# Tuning a nanobody against a DUF4286 protein

A phenylalanine projects from a strand of the target, a DUF4286 domain-containing protein from Flavobacteriaceae. Neighboring strands surround it with greasy and small polar side chains, and the loops beside them carry acidic residues. Our binder is a nanobody (VHH) modelled against this surface. Every structure and binding outcome here is a computer prediction, not a measurement.

Target sequence: MIIYNITMNIDESIHIEWLEWIKEYVQQILATNLFAKVVLIKVLVDEDMSGITYSVQYYVNSKLDLEVFQNKYYADFQSIALKRFGDKMLIFSTELELIEEFKFIKSQ

Starting nanobody: EVQLVESGGGQVETGGSLRLSCQASGSYSSVLGFAWFRQRPGKEREFVATIERKSGSTTYGSSVKGRFTISRDNAKSTVYLQMNSLKPEDTAVYYCYAQYLFSRSWGQGTQVTVSS

The two are predicted to dock like this:
């Protein structure tokens, strides 16, 4: 399982509009059936010096499916986001591999 | 986490050029990307430019696009901001910024003053 992580720093002035936009966009991405799930995470920081940080994590079953997303959909995401939010939104990407999820297993 | 130290600030006349450097020490390979921000007197910090550490992909603020260039040298763990065609409104403290997956680091800032 690959997690494609996009960390975004969002200027306060666009925060509400960006939240509405990203939730709508994530539903469109889920409709492609490339992803098992998408998780939207707000990063809780003690000091707010430069906007609000979010992590959007796209869970994809294989590297090949991630390559389809990157080649077919991600460029459109960047173009739309830059056109709408411009210099008030920073975007940084990285790939993560999910090694294992743990749950407490009660005996018996 | 990296420690970020800016240098290269100073005084320059309108139309002049300066090159800022940001030396990163520590966990450089864990950084997703870098940015420059600036803060004018009495104003909030504003975005200037970004660069992804691995890909080198860049973005620019509308007020600096075409005049400023961000770059990085991964072998030297250094980020640069080349500032050309400087204007009095570019006068600010410039801050280097590093983005990790869930955290961020700031430099101490370097003063740039553009005289008319």
């Amino acid at each position: 399982m690959i997690i494609y992580n996009i960390t975004m720093n969002i200027d306060e002035s666009i925060h509400i509009e960006w939240l509405e936009w990203i939730k709508e966009y994530v539903q469109q991405i889920l409709a492609t059936n490339l992803f098992a799930k998408v998780v939207l995470i707000k990063v809780l920081v003690d000091e707010d010096m430069s906007g609000i940080t979010y992590s959007v994590q796209y869970y994809v079953n294989s590297k090949l499916d991630l390559e389809v997303f990157q080649n077919k959909y991600y460029a459109d995401f960047q173009s739309i986001a830059l056109k709408r939010f411009g210099d008030k939104m920073l975007i940084f990407s990285t790939e993560l591999e999910l090694i294992e999820e743990f749950k407490f297993i009660k005996s018996q | 986490e990296v420690q970020l130290v800016e240098s290269g600030g100073g005084q320059v006349e309108t139309g002049g050029s300066l090159r800022l450097s940001c030396q990163a020490s520590g966990s450089y390979s864990s950084v997703l990307g870098f940015a420059w921000f600036r803060q004018r007197p009495g104003k909030e910090r504003e975005f200037v430019a970004t660069i992804e550490r691995k890909s080198g992909s860049t973005t620019y603020g509308s007020s600096v696009k075409g005049r400023f260039t961000i770059s990085r040298d991964n072998a030297k763990s250094t980020v640069y901001l080349q500032m050309n065609s400087l204007k009095p409104e570019d006068t600010a403290v410039y801050y280097c910024y590093a983005q990790y997956l869930f955290s961020r680091s700031w430099g101490q800032g370097t003063q740039v003053t553009v005289s008319s």

Residues are numbered sequentially along each chain, without an antibody numbering scheme.

That phenylalanine is target F92. At the start, binder L32, T50 and Q99 rest against it, while framework residues F37 and F47 cover target L90. In CDR3, binder L101 meets target N5, T7 and L96, F102 lies against target V43, and R104 hydrogen-bonds to the backbone of target S50. Each step mutates the best design so far and is compared with it.

## 1. T50->Y/E52->Q

These two CDR2 mutations are strongly disfavored by the calculation. Binder T50 sat against target L90 and F92, and E52 grazed target I91, F92 and S93. The variant has no reliable pose. A tyrosine may be too large for the threonine's space, but the paired changes cannot be judged separately. Neither is kept.

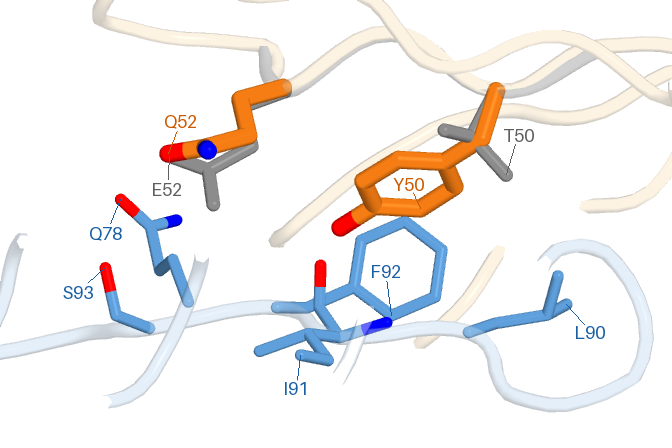
T50->Y/E52->Q laid onto the earlier pose near target L90, I91, F92 and S93, with old side chains gray, new ones orange and target residues blue. Each close-up shows one of several predicted models, with close polar atoms joined by dashes; the description keeps to bonds found in a majority of the models.

## 2. G33->P

With proline at this CDR1 position, predicted affinity is far lower. The binder's glycine lightly touched target F92, and the mutant cannot be placed with confidence. Proline adds bulk and restricts the backbone, either of which could disturb a close approach. Glycine stays.

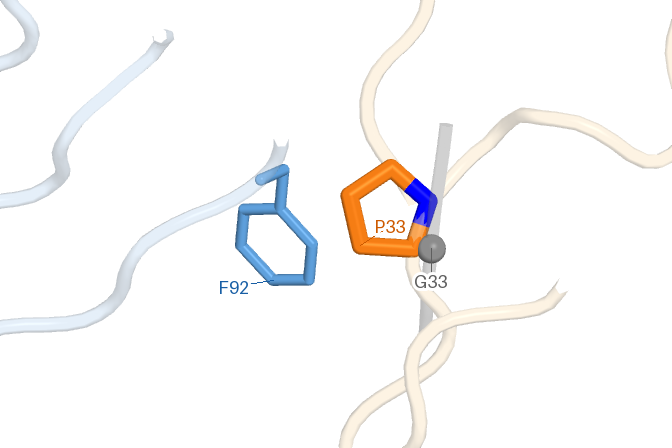
G33->P laid onto the earlier pose beside target F92.

## 3. Y97->H/Y100->F

This CDR3 pair leaves predicted binding essentially unchanged. Binder position 97 brushes target N9, and position 100 brushes target T7, both before and after. Each replacement retains a flat ring, which may be enough for such light contacts. The pair is not adopted.

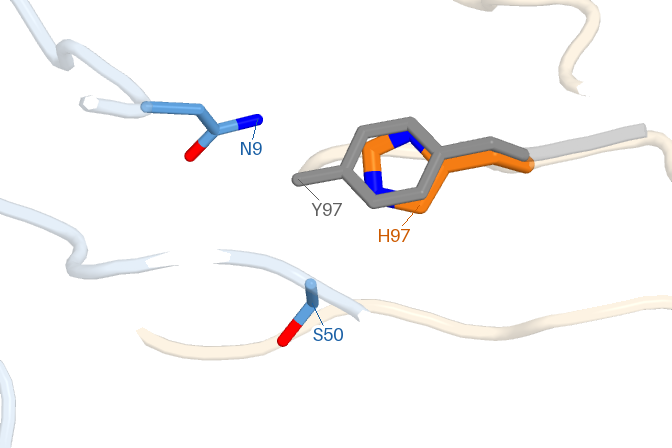
Y97->H with target N9 and S50.

## 4. F102->Y

Adding a hydroxyl to this CDR3 ring is predicted to be harmless but no real help. The tyrosine keeps the phenylalanine's packing against target V43 and adds a hydrogen bond to target Q57. An exposed hydrogen bond often gains little, because both partners give up bonds to water. The starting design remains the best so far.

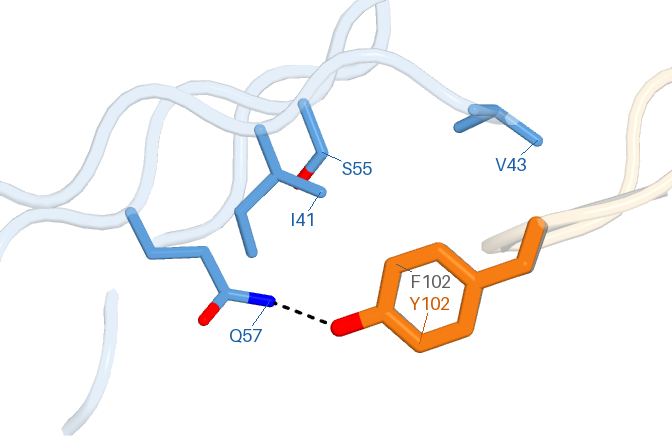
F102->Y among target I41, V43, S55 and Q57.

## 5. G33->L

Leucine at binder position 33 is predicted to diminish binding sharply. The glycine's glancing contact with target F92 gives way to a complex with no dependable pose. Leucine usually suits an aromatic neighbor, so the likelier problem is a lack of room. It is dropped.

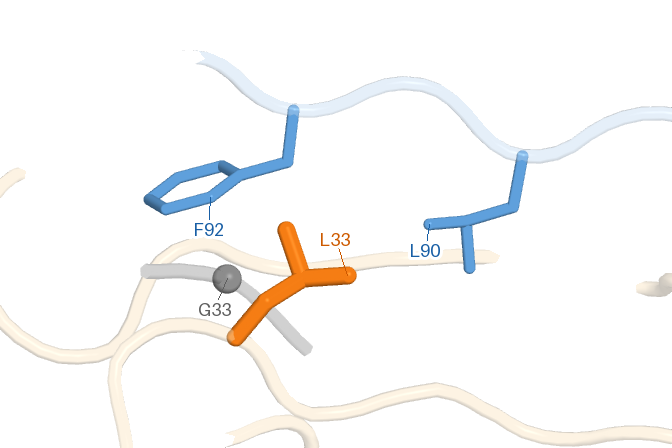
G33->L near target L90 and F92.

## 6. T59->S/F102->Y

Together, these mutations improve predicted binding. In CDR2, binder T59 grazed target L82, whereas serine makes no steady contact. Position 102 trades packing on target V43 for the hydrogen bond to target Q57, and binder R104 gains a salt bridge with target E47.

The tyrosine alone was neutral in step 4, so the serine or the combination may matter, though the serine's contacts do not show how. Both mutations are carried forward.

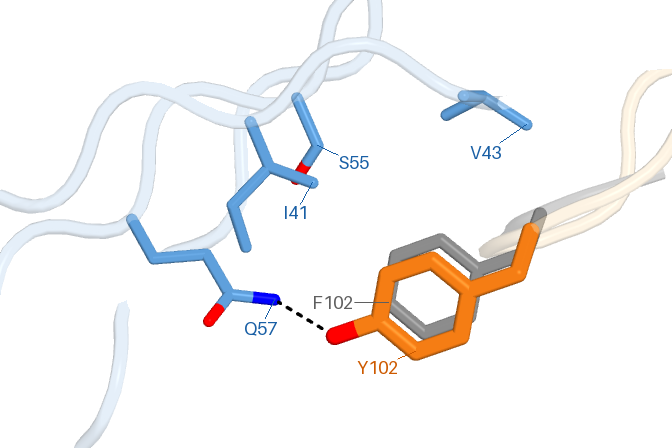
F102->Y with target I41, V43, S55 and Q57.

## 7. R104->I

Predicted affinity is lower with isoleucine at this CDR3 position. The binder's arginine lay against target V45 and E47, formed the salt bridge with E47, and hydrogen-bonded to target T53 and the backbone of S50 and G51. Isoleucine only skims V45 and E47. Short and nonpolar, it can supply neither charge nor side-chain hydrogen bonds to this loop, so arginine is retained.

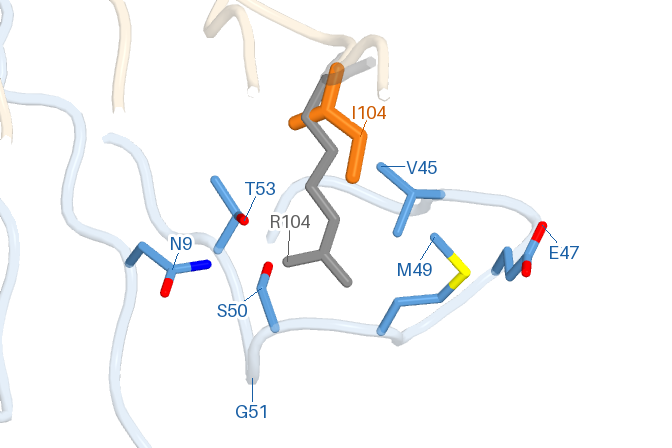
R104->I beside target V45, E47, S50, G51 and T53.

## 8. G33->L/A35->Y

Enlarging these two CDR1 residues greatly reduces predicted binding. Binder G33 and A35 made faint contact with target F92 and L90, respectively, and the double mutant finds no convincing pose. The leucine had this effect alone, so we learn only that the tyrosine does not rescue it. Both are discarded.

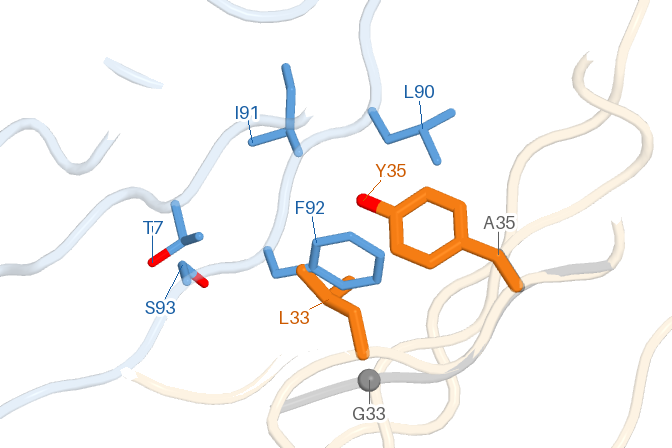
G33->L/A35->Y laid onto the earlier pose near target T7, L90 and F92.

## 9. Y102->L

The calculation strongly disfavors leucine at binder position 102. The hydrogen bond to target Q57 disappears, leaving a marginal touch on target V43. Phenylalanine also lacks that bond yet matched tyrosine in step 4, which points to the missing ring as the larger loss. Tyrosine stays.

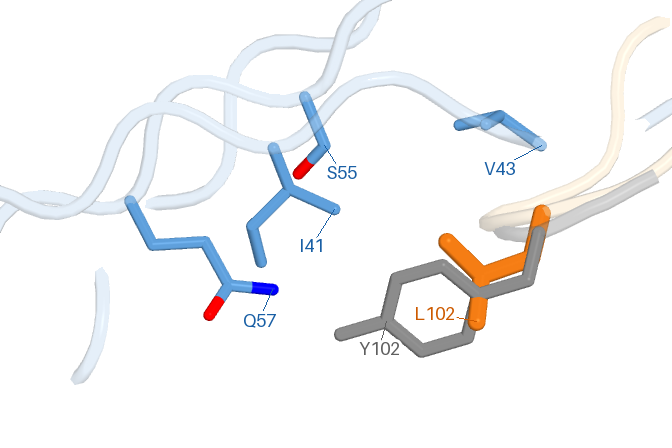
Y102->L among target I41, V43, S55 and Q57.

## 10. Y100->L

This CDR3 mutation is predicted to boost binding. Leucine, like the tyrosine before it, hardly touches target T7. Elsewhere, binder S62 gains a hydrogen bond to target D87 and binder R104 gains one to target N9, while binder Y97 loses its packing on target F92. The benefit may be indirect, with the smaller side chain letting CDR3 settle differently. L100 joins the best design so far.

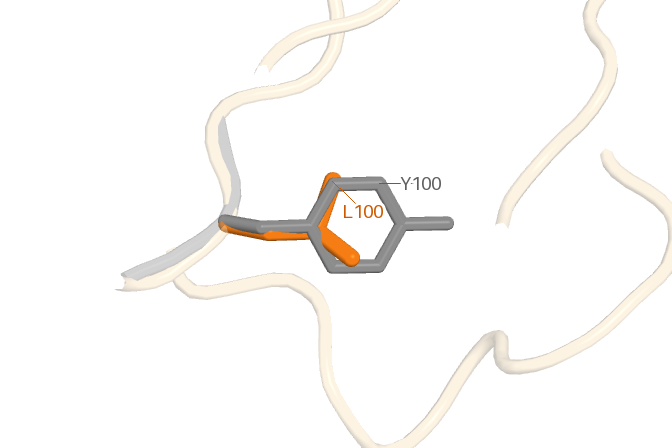
Y100->L, with no target residue close enough to be drawn.

## 11. R104->S

Serine at binder position 104 is predicted to be very harmful. It makes no lasting contact, giving up the arginine's salt bridge to target E47, packing on V45, and hydrogen bonds to N9, T53 and the loop backbone. Binder R45 also stops packing on target S50. Taken with step 7, this suggests that the site needs reach and positive charge, which a small polar group cannot offer. Arginine remains.

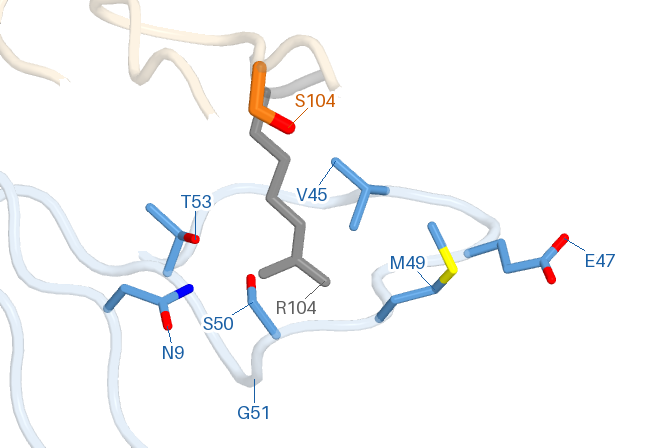
R104->S with target N9, V45, E47, S50, G51 and T53.

## 12. E52->R

Reversing this CDR2 charge lowers predicted affinity. The binder's glutamate only skirted target I91, F92 and S93, while arginine hydrogen-bonds to the backbone of I91. However, binder T50 loses its packing on target L90 and F92, and binder R45 loses its packing on target S50. The new bond may come at the cost of a shifted fit, and the mutation is set aside.

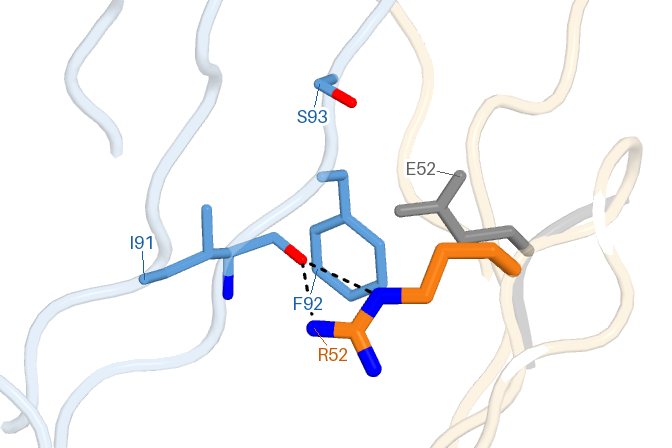
E52->R alongside target I91, F92 and S93.

## 13. Y102->F

Restoring phenylalanine at binder position 102 makes little difference to predicted binding. The hydrogen bond to target Q57 is replaced by a light touch on target V43, and binder S62 loses a hydrogen bond to target D87. Again, the ring appears to matter more than its hydroxyl. The best design so far keeps tyrosine.

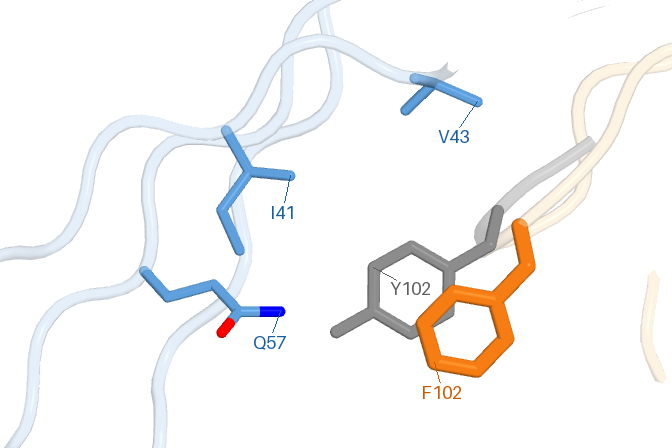
Y102->F near target I41, V43 and Q57.

## 14. Y97->S

Predicted binding is reduced with serine at this CDR3 position. The binder's tyrosine lightly touched target N9, T53 and F92, and serine holds none of those contacts. The surroundings rearrange too: binder R104 gains a salt bridge with target D48 but leaves V45, binder F37 replaces R45 against target S50, and binder S62 loses a hydrogen bond to target D87.

Since histidine was tolerated within the pair in step 3, a ring here may fill space and support its neighbors. Y97 is kept.

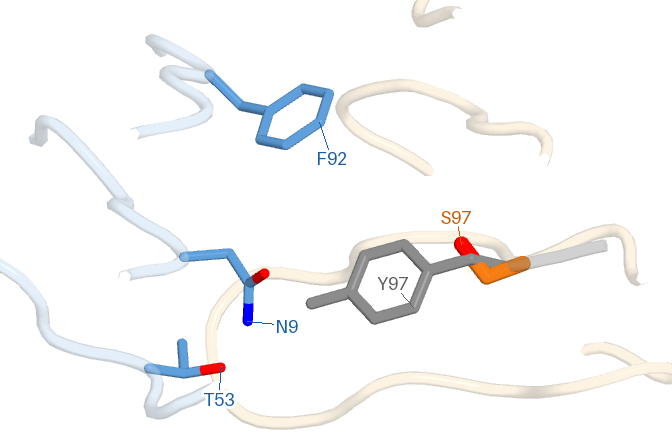
Y97->S with target N9, T53 and F92.

## 15. L101->V

Shortening this CDR3 side chain is favored by the calculation. The binder's leucine packed against target N5 and L96. Valine keeps N5, releases L96, and shows the backbone hydrogen bond to target T7 also seen in the starting design. Binder Y95 gains packing on target M49, while binder T50 loses its packing on target L90 and F92 and binder S62 loses its backbone bond to target D87.

Valine favors an extended backbone, which may help the loop lie against the target's strand. V101 is carried forward.

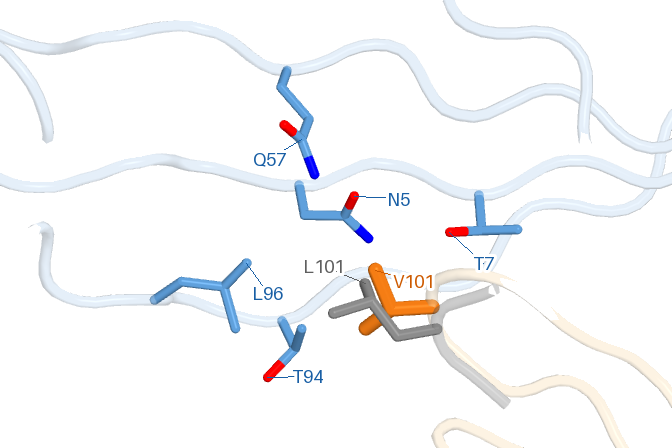
L101->V among target N5, T7, Q57, T94 and L96.

## 16. G33->Q

Glutamine at binder position 33 brings a steep fall in predicted affinity. Where glycine just reached target F92, the mutant yields no trustworthy pose. Rigid, greasy and polar replacements now share this result, suggesting that the position needs glycine's small size or backbone freedom. Glycine is retained.

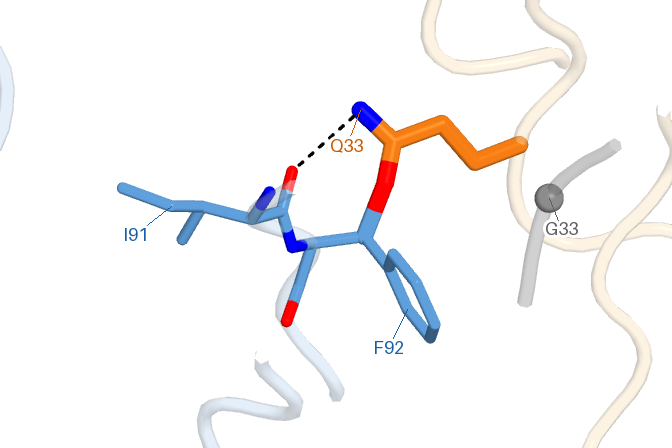
G33->Q beside target I91 and F92.

## 17. K54->Q

Removing this CDR2 charge is predicted to be harmful. Neither lysine nor glutamine contacts the target steadily, and binder T50 even regains its packing on target L90 and F92. The contacts do not explain the result, and lysine stays.

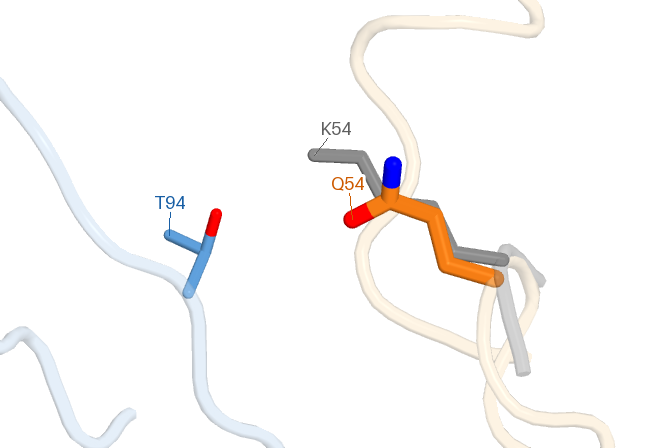
K54->Q near target T94.

## What this target wants

The best design overall comes from step 15 and carries T59->S/Y100->L/L101->V/F102->Y. Its predicted binding is far better than that of the start, and its interface is modelled with confidence.

Final nanobody: EVQLVESGGGQVETGGSLRLSCQASGSYSSVLGFAWFRQRPGKEREFVATIERKSGSTSYGSSVKGRFTISRDNAKSTVYLQMNSLKPEDTAVYYCYAQLVYSRSWGQGTQVTVSS

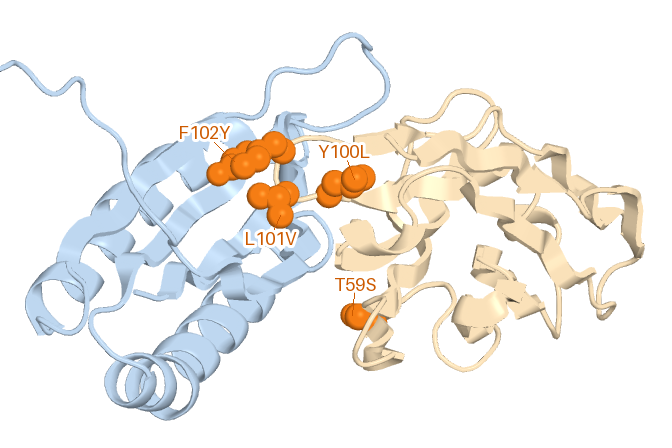
The final complex, with the target pale blue, the binder pale orange and side chains that differ from the start as orange spheres.

The predictions favor a binder that covers the target's hydrophobic patch and reaches into the neighboring acidic loop. Binder L32 and Q99 cover target F92, binder F37 and F47 cover target L90, and binder R45, Y95 and W106 gather around target M49. These binder positions were never mutated, so their best side chains are unknown.

In CDR3, the calculation prefers arginine at 104 to engage target E47 and the polar groups around it. It also favors an aromatic ring at 102 near target V43 and Q57, compact valine at 101 against target N5 and T7, leucine over tyrosine at 100, and a ring at 97.

The predictions argue against replacing binder G33, shortening R104, or removing the rings at 97 and 102. They also disfavor T50->Y/E52->Q, E52->R and K54->Q in CDR2. On this surface, a new hydrogen bond alone is a poor guide to predicted affinity, so judge each mutation by the fit of the whole interface.